Substitutions in a nanobody designed against a gammaproteobacterial group 1 truncated hemoglobin

Sequence of the target, a group 1 truncated hemoglobin from Gammaproteobacteria: MRFLPLALAQAALLSLIACAQQPAQDASLYQDLGEQPGITRIVEGMLLNIAGDRRVVRHFEDIDIVRLRDKLVEQICVEAGGPCIYTGDSMEESHKGQQLTPSDFNALVENLQDAMDQQGIAVTAQNRLLARLAPMREQVIDR

Sequence of the starting nanobody, numbered sequentially along the chain: EVQLVESGGGLVQAGGSLRLSCVASGIIDDEHMLAWYRQPPGNERDWVATIFGELIREADSVKGRFTVSRDNAKNTLYLQMNSLEPEDTATYYCWDFNSNIWGQGTLVTVSS

Here is the predicted structure of the unmutated complex.
């Protein structure tokens, strides 16, 4: 009766558990944005810039500004590698029925960039953040 | 429901100053995004200035001349207008983004 020893299978499973360590999350962008206080100032600055932008301000006339600020701070913190958890709706659900155009999205990105400039954020950090946010474009346009 | 009432408008000579007030019937504080807009005679409303948290933004046309501020104890938004010019003539409105409420407006006339 030929039966393979079960001990080899158990040793392999234990080896996989021992190798499951993950590297520390890279928080360098989070630090370069000024951590939680800096990200809050960026988001509040973006919303202030939107208030003066005729292209997009109407999309913000009937929303909970405080909730929007708080969710944007969480999202940027998470994308920057900070110690945050995003607790809002999906990006698709958050923009459902708003009918944002590509030009509206570009205006919102400009307002965010201006807010980062106004806070003295290095261009390299701005570009790193925008690159991490770029995949969300398709989740918000024409919803 | 919040209501907003603007006051402090009037006739002033060019180079003069006025202080506009916007009194809220409810609480306005650091968690409110509040703005001043103006509507020149025969024109669309233009943005003037916004305050949210500790941050302020002013339109380029008024930067250095106008200052927005908030007194949380009085539920009042202010617009200090200095070095007034005839092109500053407009009806001035306050707006609370949180409630989407406008005031009734206060007229400012700047004579040369």
């Amino acid at each position: 009766m030929r039966f393979l020893p079960l001990a080899l299978a158990q040793a392999a499973l234990l080896s996989l558990i021992a190798c499951a360590q993950q590297p520390a999350q890279d928080a360098s962008l989070y630090q370069d944005l000024g951590e939680q206080p800096g990200i809050t100032r960026i988001v509040e600055g973006m919303l202030l810039n939107i208030a003066g932008d005729r292209r997009v301000v109407r999309h913000f006339e009937d929303i909970d500004i405080v909730r929007l600020r708080d969710k944007l701070v969480e999202q940027i913190c998470v994308e920057a590698g900070g110690p945050c958890i995003y607790t809002g709706d999906s990006m698709e659900e958050s923009h459902k029925g708003q009918q944002l155009t590509p030009s509206d999205f570009n205006a919102l990105v400009e307002n965010l960039q201006d807010a980062m400039d106004q806070q003295g954020i290095a261009v390299t950090a701005q570009n790193r953040l925008l690159a991490r946010l770029a995949p969300m474009r398709e989740q918000v346009i024409d919803r | 429901e919040v209501q907003l009432v603007e006051s402090g408008g009037g006739l002033v000579q060019a180079g003069g100053s006025l202080r506009l007030s916007c009194v809220a019937s409810g609480i306005i504080d650091d968690e409110h995004m509040l703005a001043w807009y103006r509507q020149p005679p025969g024109n669309e409303r233009d943005w003037v200035a916004t305050i949210f948290g500790e941050l302020i933004r002013e339109a380029d046309s008024v930067k250095g001349r106008f200052t927005v501020s908030r007194d949380n104890a009085k539920n009042t938004l202010y617009l200090q207008m200095n070095s007034l010019e005839p092109e500053d003539t407009a009806t001035y409105y306050c707006w609370d983004f949180n409630s989407n409420i406008w005031g009734q407006g206060t007229l400012v006339t700047v004579s040369s």

All structures and binding effects described here were predicted by computation, and none was measured in the laboratory.

The Leu55→Tyr/Arg57→Leu mutant, altered in CDR2, was predicted to bind far more weakly than the starting design, which remained the parent. Binder Leu55 had rested against target Arg41, Glu44 and Leu48, while binder Arg57 lay on target Leu48 and hydrogen-bonded to Asn49 and Gln118. The mutant could not be placed reliably on the target. A leucine side chain cannot form those hydrogen bonds and tyrosine needs more room, but the two effects could not be separated.

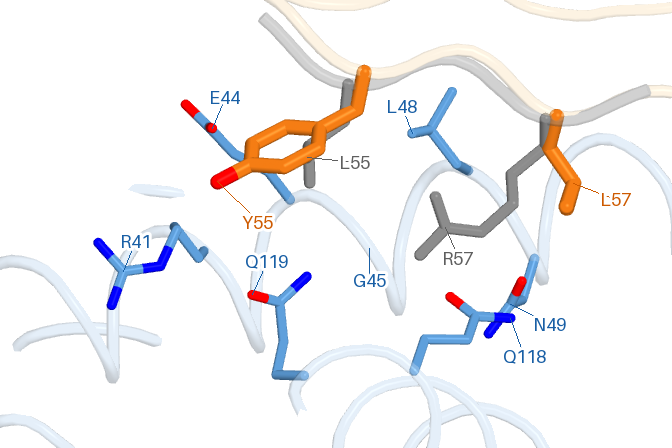
Leu55→Tyr/Arg57→Leu near target Arg41, Glu44, Leu48, Asn49 and Gln118, with old side chains in gray, new ones in orange and target residues in blue. Each close-up shows one of several predicted models, with close polar atoms joined by dashes; the text counts only contacts that most of the models share.

Leu55→Gly alone improved predicted binding and gave the new parent. Glycine gave up the contacts with target Arg41 and Glu44 and only grazed Leu48, and a backbone hydrogen bond between binder Arg45 and target Arg54 also disappeared. These losses did not explain the gain. Glycine may have relieved crowding, or allowed a backbone shape that suited the CDR2 turn.

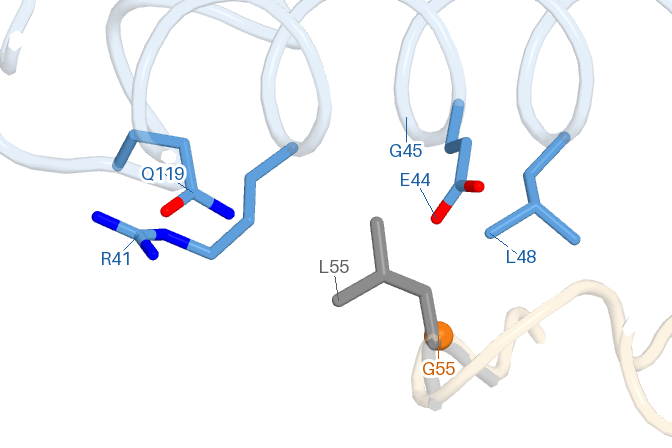
Leu55→Gly beside target Arg41, Glu44, Gly45 and Leu48.

For Gly55→Val/Arg57→Leu, predicted affinity was much lower, and the parent was kept. Binder Val55 reached target Arg41, Glu44, Gly45 and Leu48. Leu57 touched target Leu48 and Asn49 but lacked the arginine's hydrogen bonds to Asn49 and Gln118. Contacts also shifted elsewhere, with binder Phe97 trading target Val57 for Phe60 and Ile65. The added nonpolar contact apparently did not make up for the loss of the polar bonds, the glycine or both.

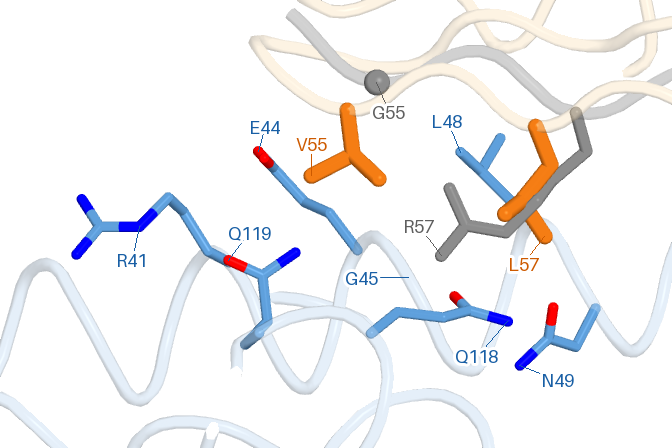
Gly55→Val/Arg57→Leu among target Arg41, Glu44, Gly45, Leu48, Asn49 and Gln118.

Glu31→Asp/Glu54→Asp left predicted binding essentially unchanged and was not carried forward. In CDR1, the shorter Asp31 preserved the salt bridge to target Arg69 and also touched Val66. In CDR2, binder Glu54 had only brushed target Glu44, and Asp54 made no lasting contact. Both substitutions conserved charge, which probably accounted for their being tolerated.

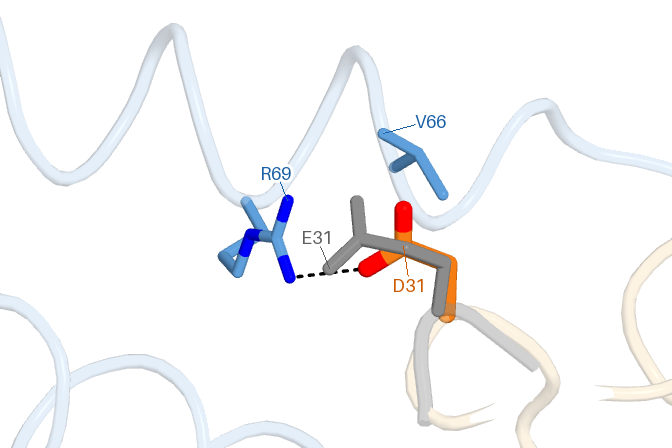
Glu31→Asp next to target Val66 and Arg69.

The Phe52→Asp mutant in CDR2 was predicted to bind much more weakly than the parent and was discarded. The phenyl ring had sat among target Glu44, Leu47, Leu48, Ile65 and Arg69, and without it no dependable bound arrangement was found. Aspartate probably failed to cover the leucines and isoleucine, and would have brought a negative charge close to target Glu44. The nearby Arg69 apparently offered too little compensation.

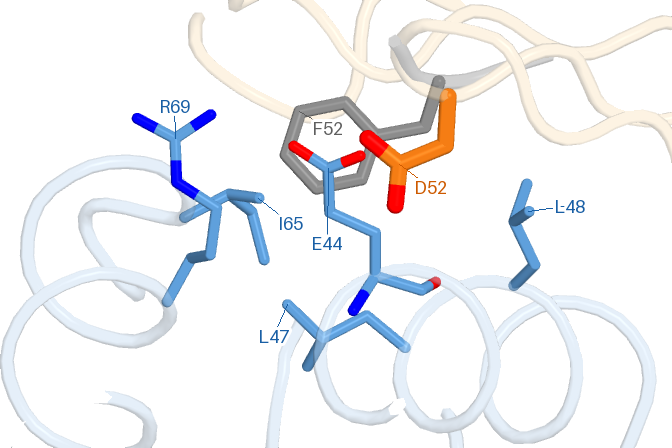
Phe52→Asp, laid onto the parent's pose, with target Glu44, Leu47, Leu48, Ile65 and Arg69.

With Phe52→Trp/Gly55→Ile, predicted binding was greatly reduced, so the parent stood. Binder Trp52 kept all the phenylalanine's partners and added target Val66, while Ile55 lay against target Glu44 and Leu48. In CDR3, binder Asn100 lost a hydrogen bond to target Asp62. The two larger side chains may have overfilled the space between CDR2 and the target helices, although neither could be blamed individually.

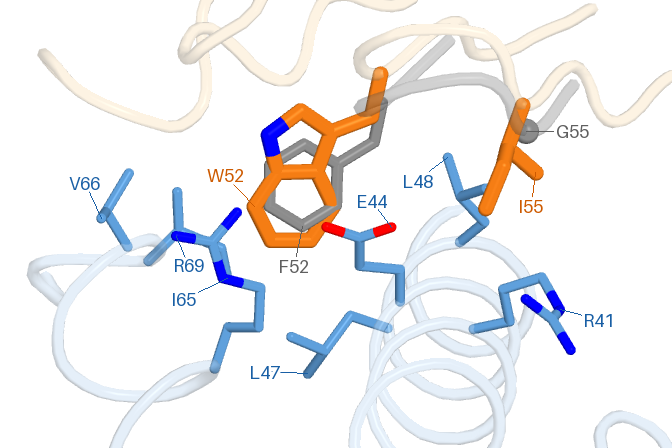
Phe52→Trp/Gly55→Ile against target Glu44, Leu47, Leu48, Ile65, Val66 and Arg69.

The Asp30→Asn/Asn100→Lys mutant had a higher predicted affinity and became the parent. Binder position 30, in CDR1, made no persistent target contact with either side chain. In CDR3, Asn100 had hydrogen-bonded to the backbone of target Glu61 and to Asp62. Lys100 instead bonded to the backbone of target Phe60, Glu61 and Ile63 and lay along Glu61 and Asp62. Binder Tyr37 and Trp95 lost their links to target Ala51 and Glu61, respectively, while Met33 reached Ala51. A long, positively charged side chain suits an acidic loop with exposed carbonyl oxygens, making lysine the likelier contributor, but it was not tested alone.

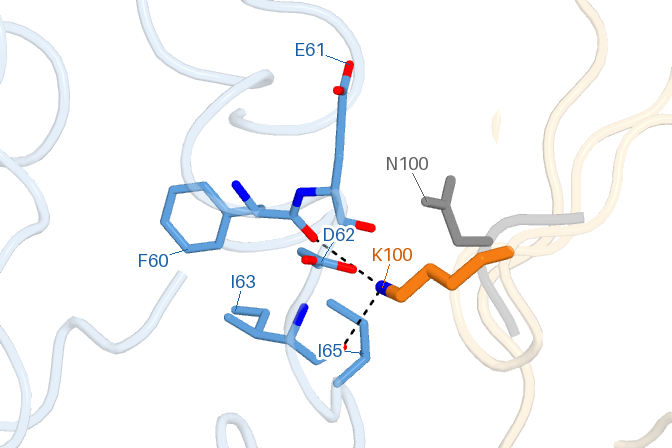
Asn100→Lys at target Phe60, Glu61, Asp62, Ile63 and Ile65.

Gly55→Pro/Asn98→Asp lowered predicted affinity sharply and was not retained. Binder Pro55 contacted target Leu48, but proline also constrains the backbone where glycine had left it free. In CDR3, Asn98 had only skimmed target Ile65 and Val66, whereas Asp98 put a negative charge near target Asp64. Binder Phe97 also lost touch with target Val57. Charge repulsion, a strained CDR2 turn or both could have been responsible.

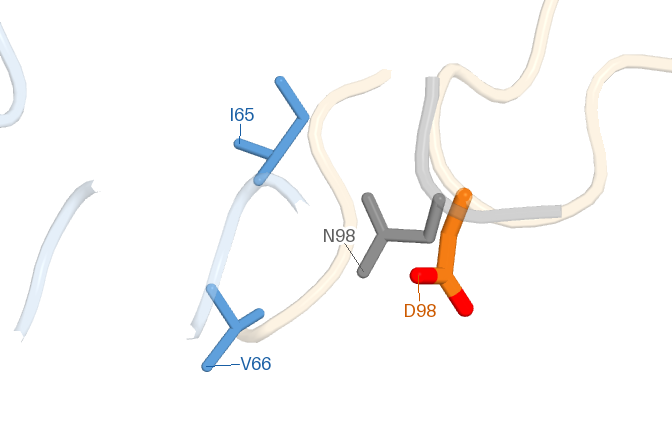
Asn98→Asp beside target Ile65 and Val66.

Predicted binding was reduced by Asn98→Phe, and the parent was unchanged. The ring settled on target Val66, replacing the asparagine's marginal contacts. Binder Lys100 gained a contact with target Ile63, and binder Met33 lost one with Ala51. These small exchanges did not clearly explain the decline, though a bulky ring may have been poorly accommodated at this edge of the interface.

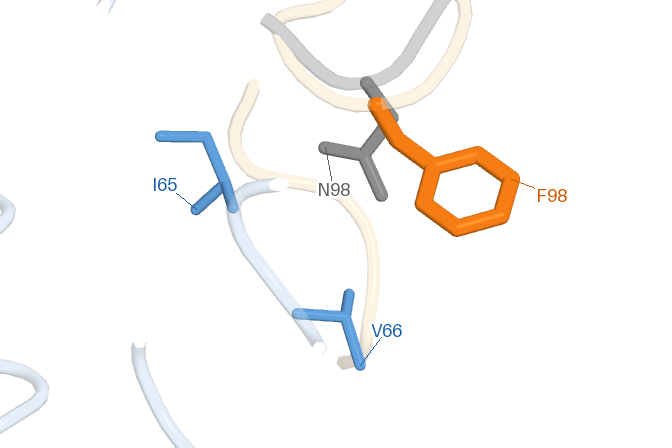
Asn98→Phe beside target Ile65 and Val66.

The Phe52→Ala/Arg57→Leu mutant was predicted to bind far more weakly and was set aside. It removed both the ring that covered target Leu47, Leu48 and Ile65 and the guanidinium group that bonded to target Asn49 and Gln118. No convincing complex emerged. This was consistent with CDR2 depending on these side chains, but did not show which loss mattered more.

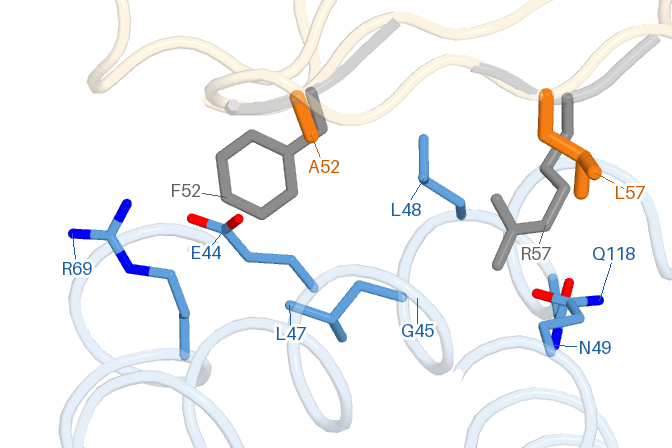
Phe52→Ala/Arg57→Leu near target Glu44, Leu47, Leu48, Asn49, Arg69 and Gln118.

Glu31→Asp, made on its own, had no appreciable effect on predicted affinity, and the parent kept its glutamate. Either acid formed the salt bridge with target Arg69. The long, flexible arginine could presumably adjust to a partner shorter by one methylene group.

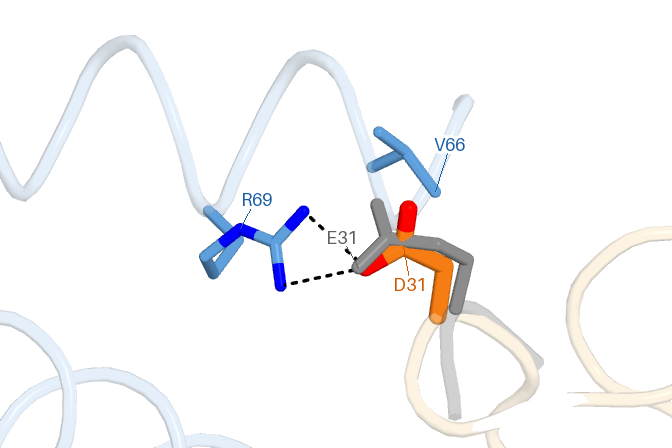
Glu31→Asp facing target Val66 and Arg69.

The CDR1 substitution Met33→Tyr gave a lower predicted affinity and was not adopted. Tyrosine kept the methionine's contacts with target Leu47, Ala51 and Ile65 and added hydrogen bonds to the backbone of Leu47 and Ala51. Framework residues Tyr37 and Trp47 of the binder also regained links to target Ala51. The contacts alone therefore did not account for the result. Flexible methionine may have fitted this nonpolar surface more easily than a rigid ring.

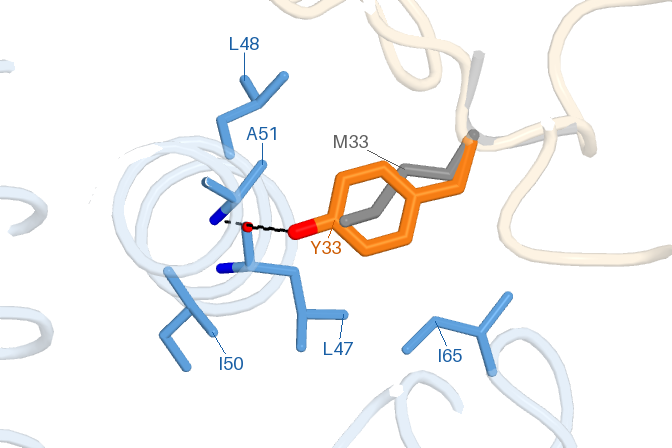
Met33→Tyr against target Leu47, Leu48, Ile50, Ala51 and Ile65.

The Gly53→Ser/Phe97→Trp mutant was predicted to bind more tightly and replaced the parent. In CDR2, Gly53 had scarcely reached target Glu44, whereas Ser53 hydrogen-bonded to it. In CDR3, Phe97 had contacted target Ala51 and Val57, and the larger indole of Trp97 extended this to Phe60, Glu61 and Ile65. Binder Met33 lost target Ala51, and binder Phe52 lost Leu47. A hydroxyl beside a carboxylate and fuller coverage of a hydrophobic patch were both plausible gains, and their shares remained unresolved.

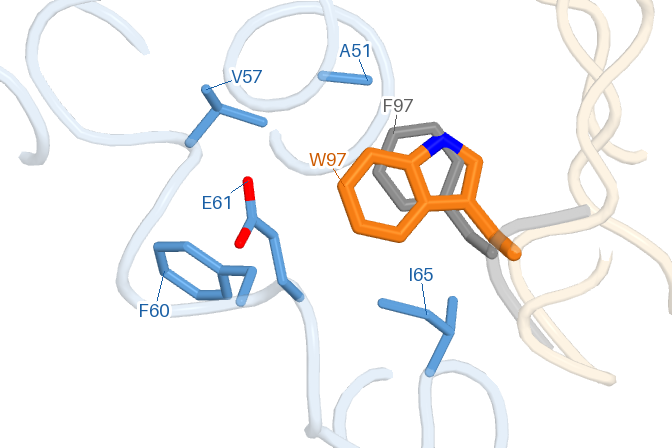
Phe97→Trp among target Ala51, Val57, Phe60, Glu61 and Ile65.

Predicted affinity was far lower for Met33→Phe/Arg57→Ile, which was rejected. Binder Phe33 touched target Leu47 and Ile65, as the methionine had. Ile57 stayed on target Leu48 but could not hydrogen-bond to Asn49 or Gln118, and binder Phe52 and Trp97 both lost contact with target Ile65. The missing polar bonds were a likely cost, and the ring at position 33 may also have displaced its aromatic neighbors.

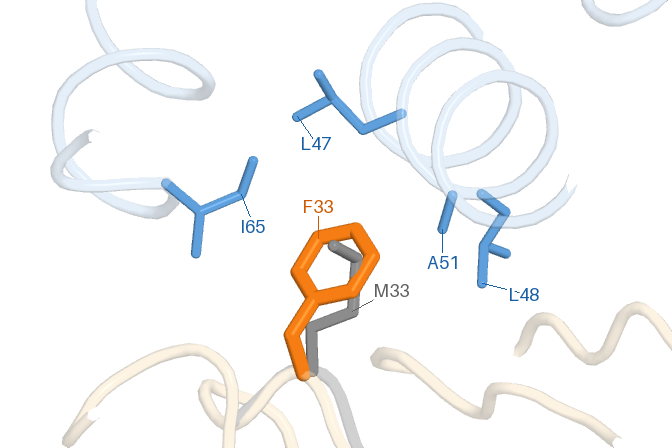
Met33→Phe near target Leu47, Leu48, Ala51 and Ile65.

Phe52→Ser/Gly55→Val strongly reduced predicted binding, leaving the parent in place. Binder Ser52 hydrogen-bonded to target Glu44 and still touched Leu48, but no longer reached Ile65 or Arg69. Val55 pressed on target Glu44, Gly45 and Leu48. Binder Ser53 gained a backbone hydrogen bond to target Glu44, while Trp97 lost target Phe60. The new polar bonds apparently could not offset the missing ring, the added bulk at position 55 or both.

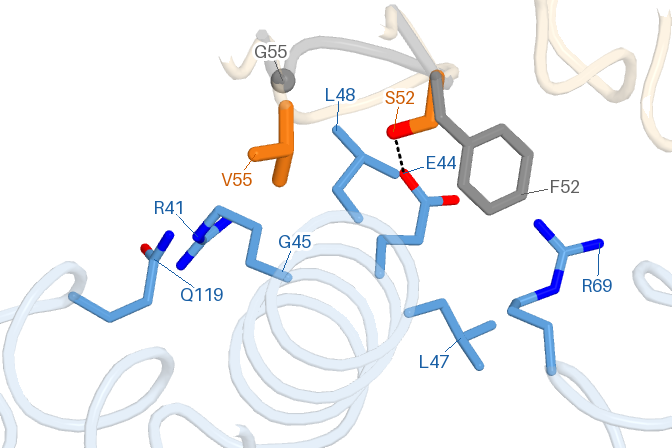
Phe52→Ser/Gly55→Val near target Arg41, Glu44, Gly45, Leu47, Leu48 and Arg69.

The Ser53→Tyr/Gly55→Leu mutant was predicted to bind much more weakly and was dropped. Binder Tyr53 lay against target Glu44 and Arg69 in place of the serine's hydrogen bond, and the salt bridge from binder Glu31 to that arginine was lost, perhaps because the ring intruded. Leu55 again contacted target Glu44 and Leu48. Leucine had already compared unfavorably with glycine here, so the tyrosine may not have been the only cause.

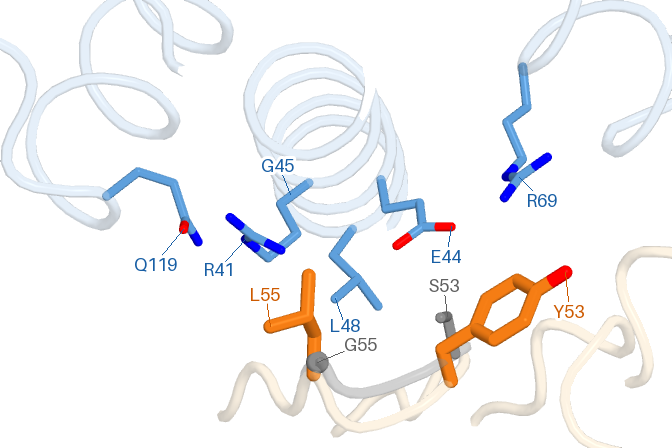
Ser53→Tyr/Gly55→Leu beside target Arg41, Glu44, Gly45, Leu48 and Arg69.

The best design overall was Asp30→Asn/Gly53→Ser/Leu55→Gly/Phe97→Trp/Asn100→Lys. It was predicted to bind far more tightly than the starting nanobody, and its interface was modelled with confidence.

Sequence of the final design: EVQLVESGGGLVQAGGSLRLSCVASGIIDNEHMLAWYRQPPGNERDWVATIFSEGIREADSVKGRFTVSRDNAKNTLYLQMNSLEPEDTATYYCWDWNSKIWGQGTLVTVSS

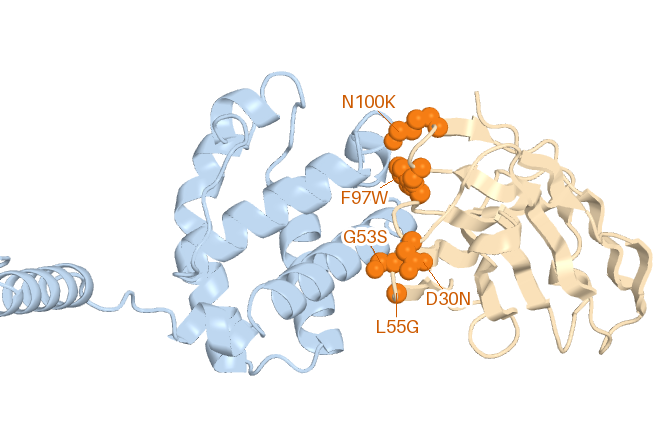
The final complex, with the target in pale blue, the binder in pale orange and the side chains that differ from the start as orange spheres.

Taken together, the predictions favored a binder that covered the target's hydrophobic helical surface and met the polar groups around it. The preferred side chains were phenylalanine at binder position 52, against target Leu48 and Ile65, methionine at 33, against Leu47 and Ile65, and tryptophan at 97, spanning Ala51, Val57, Phe60 and Ile65. Around them, the favored design placed Arg57 against target Asn49 and Gln118, Ser53 against Glu44, and Lys100 against the backbone of the acidic Glu61–Ile63 loop. Either acid at binder position 31 served to pair with target Arg69. The evidence for Ser53, Arg57, Trp97 and Lys100 came only from paired substitutions.

The predictions also favored glycine at binder position 55, since every mutant with a side chain there fared worse. They argued against small or acidic residues at 52, nonpolar replacements at 57, aromatic rings at 33 or 98 and, more tentatively, bulk at 53 or a negative charge near target Asp64. Additional contacts alone were a poor guide to predicted affinity.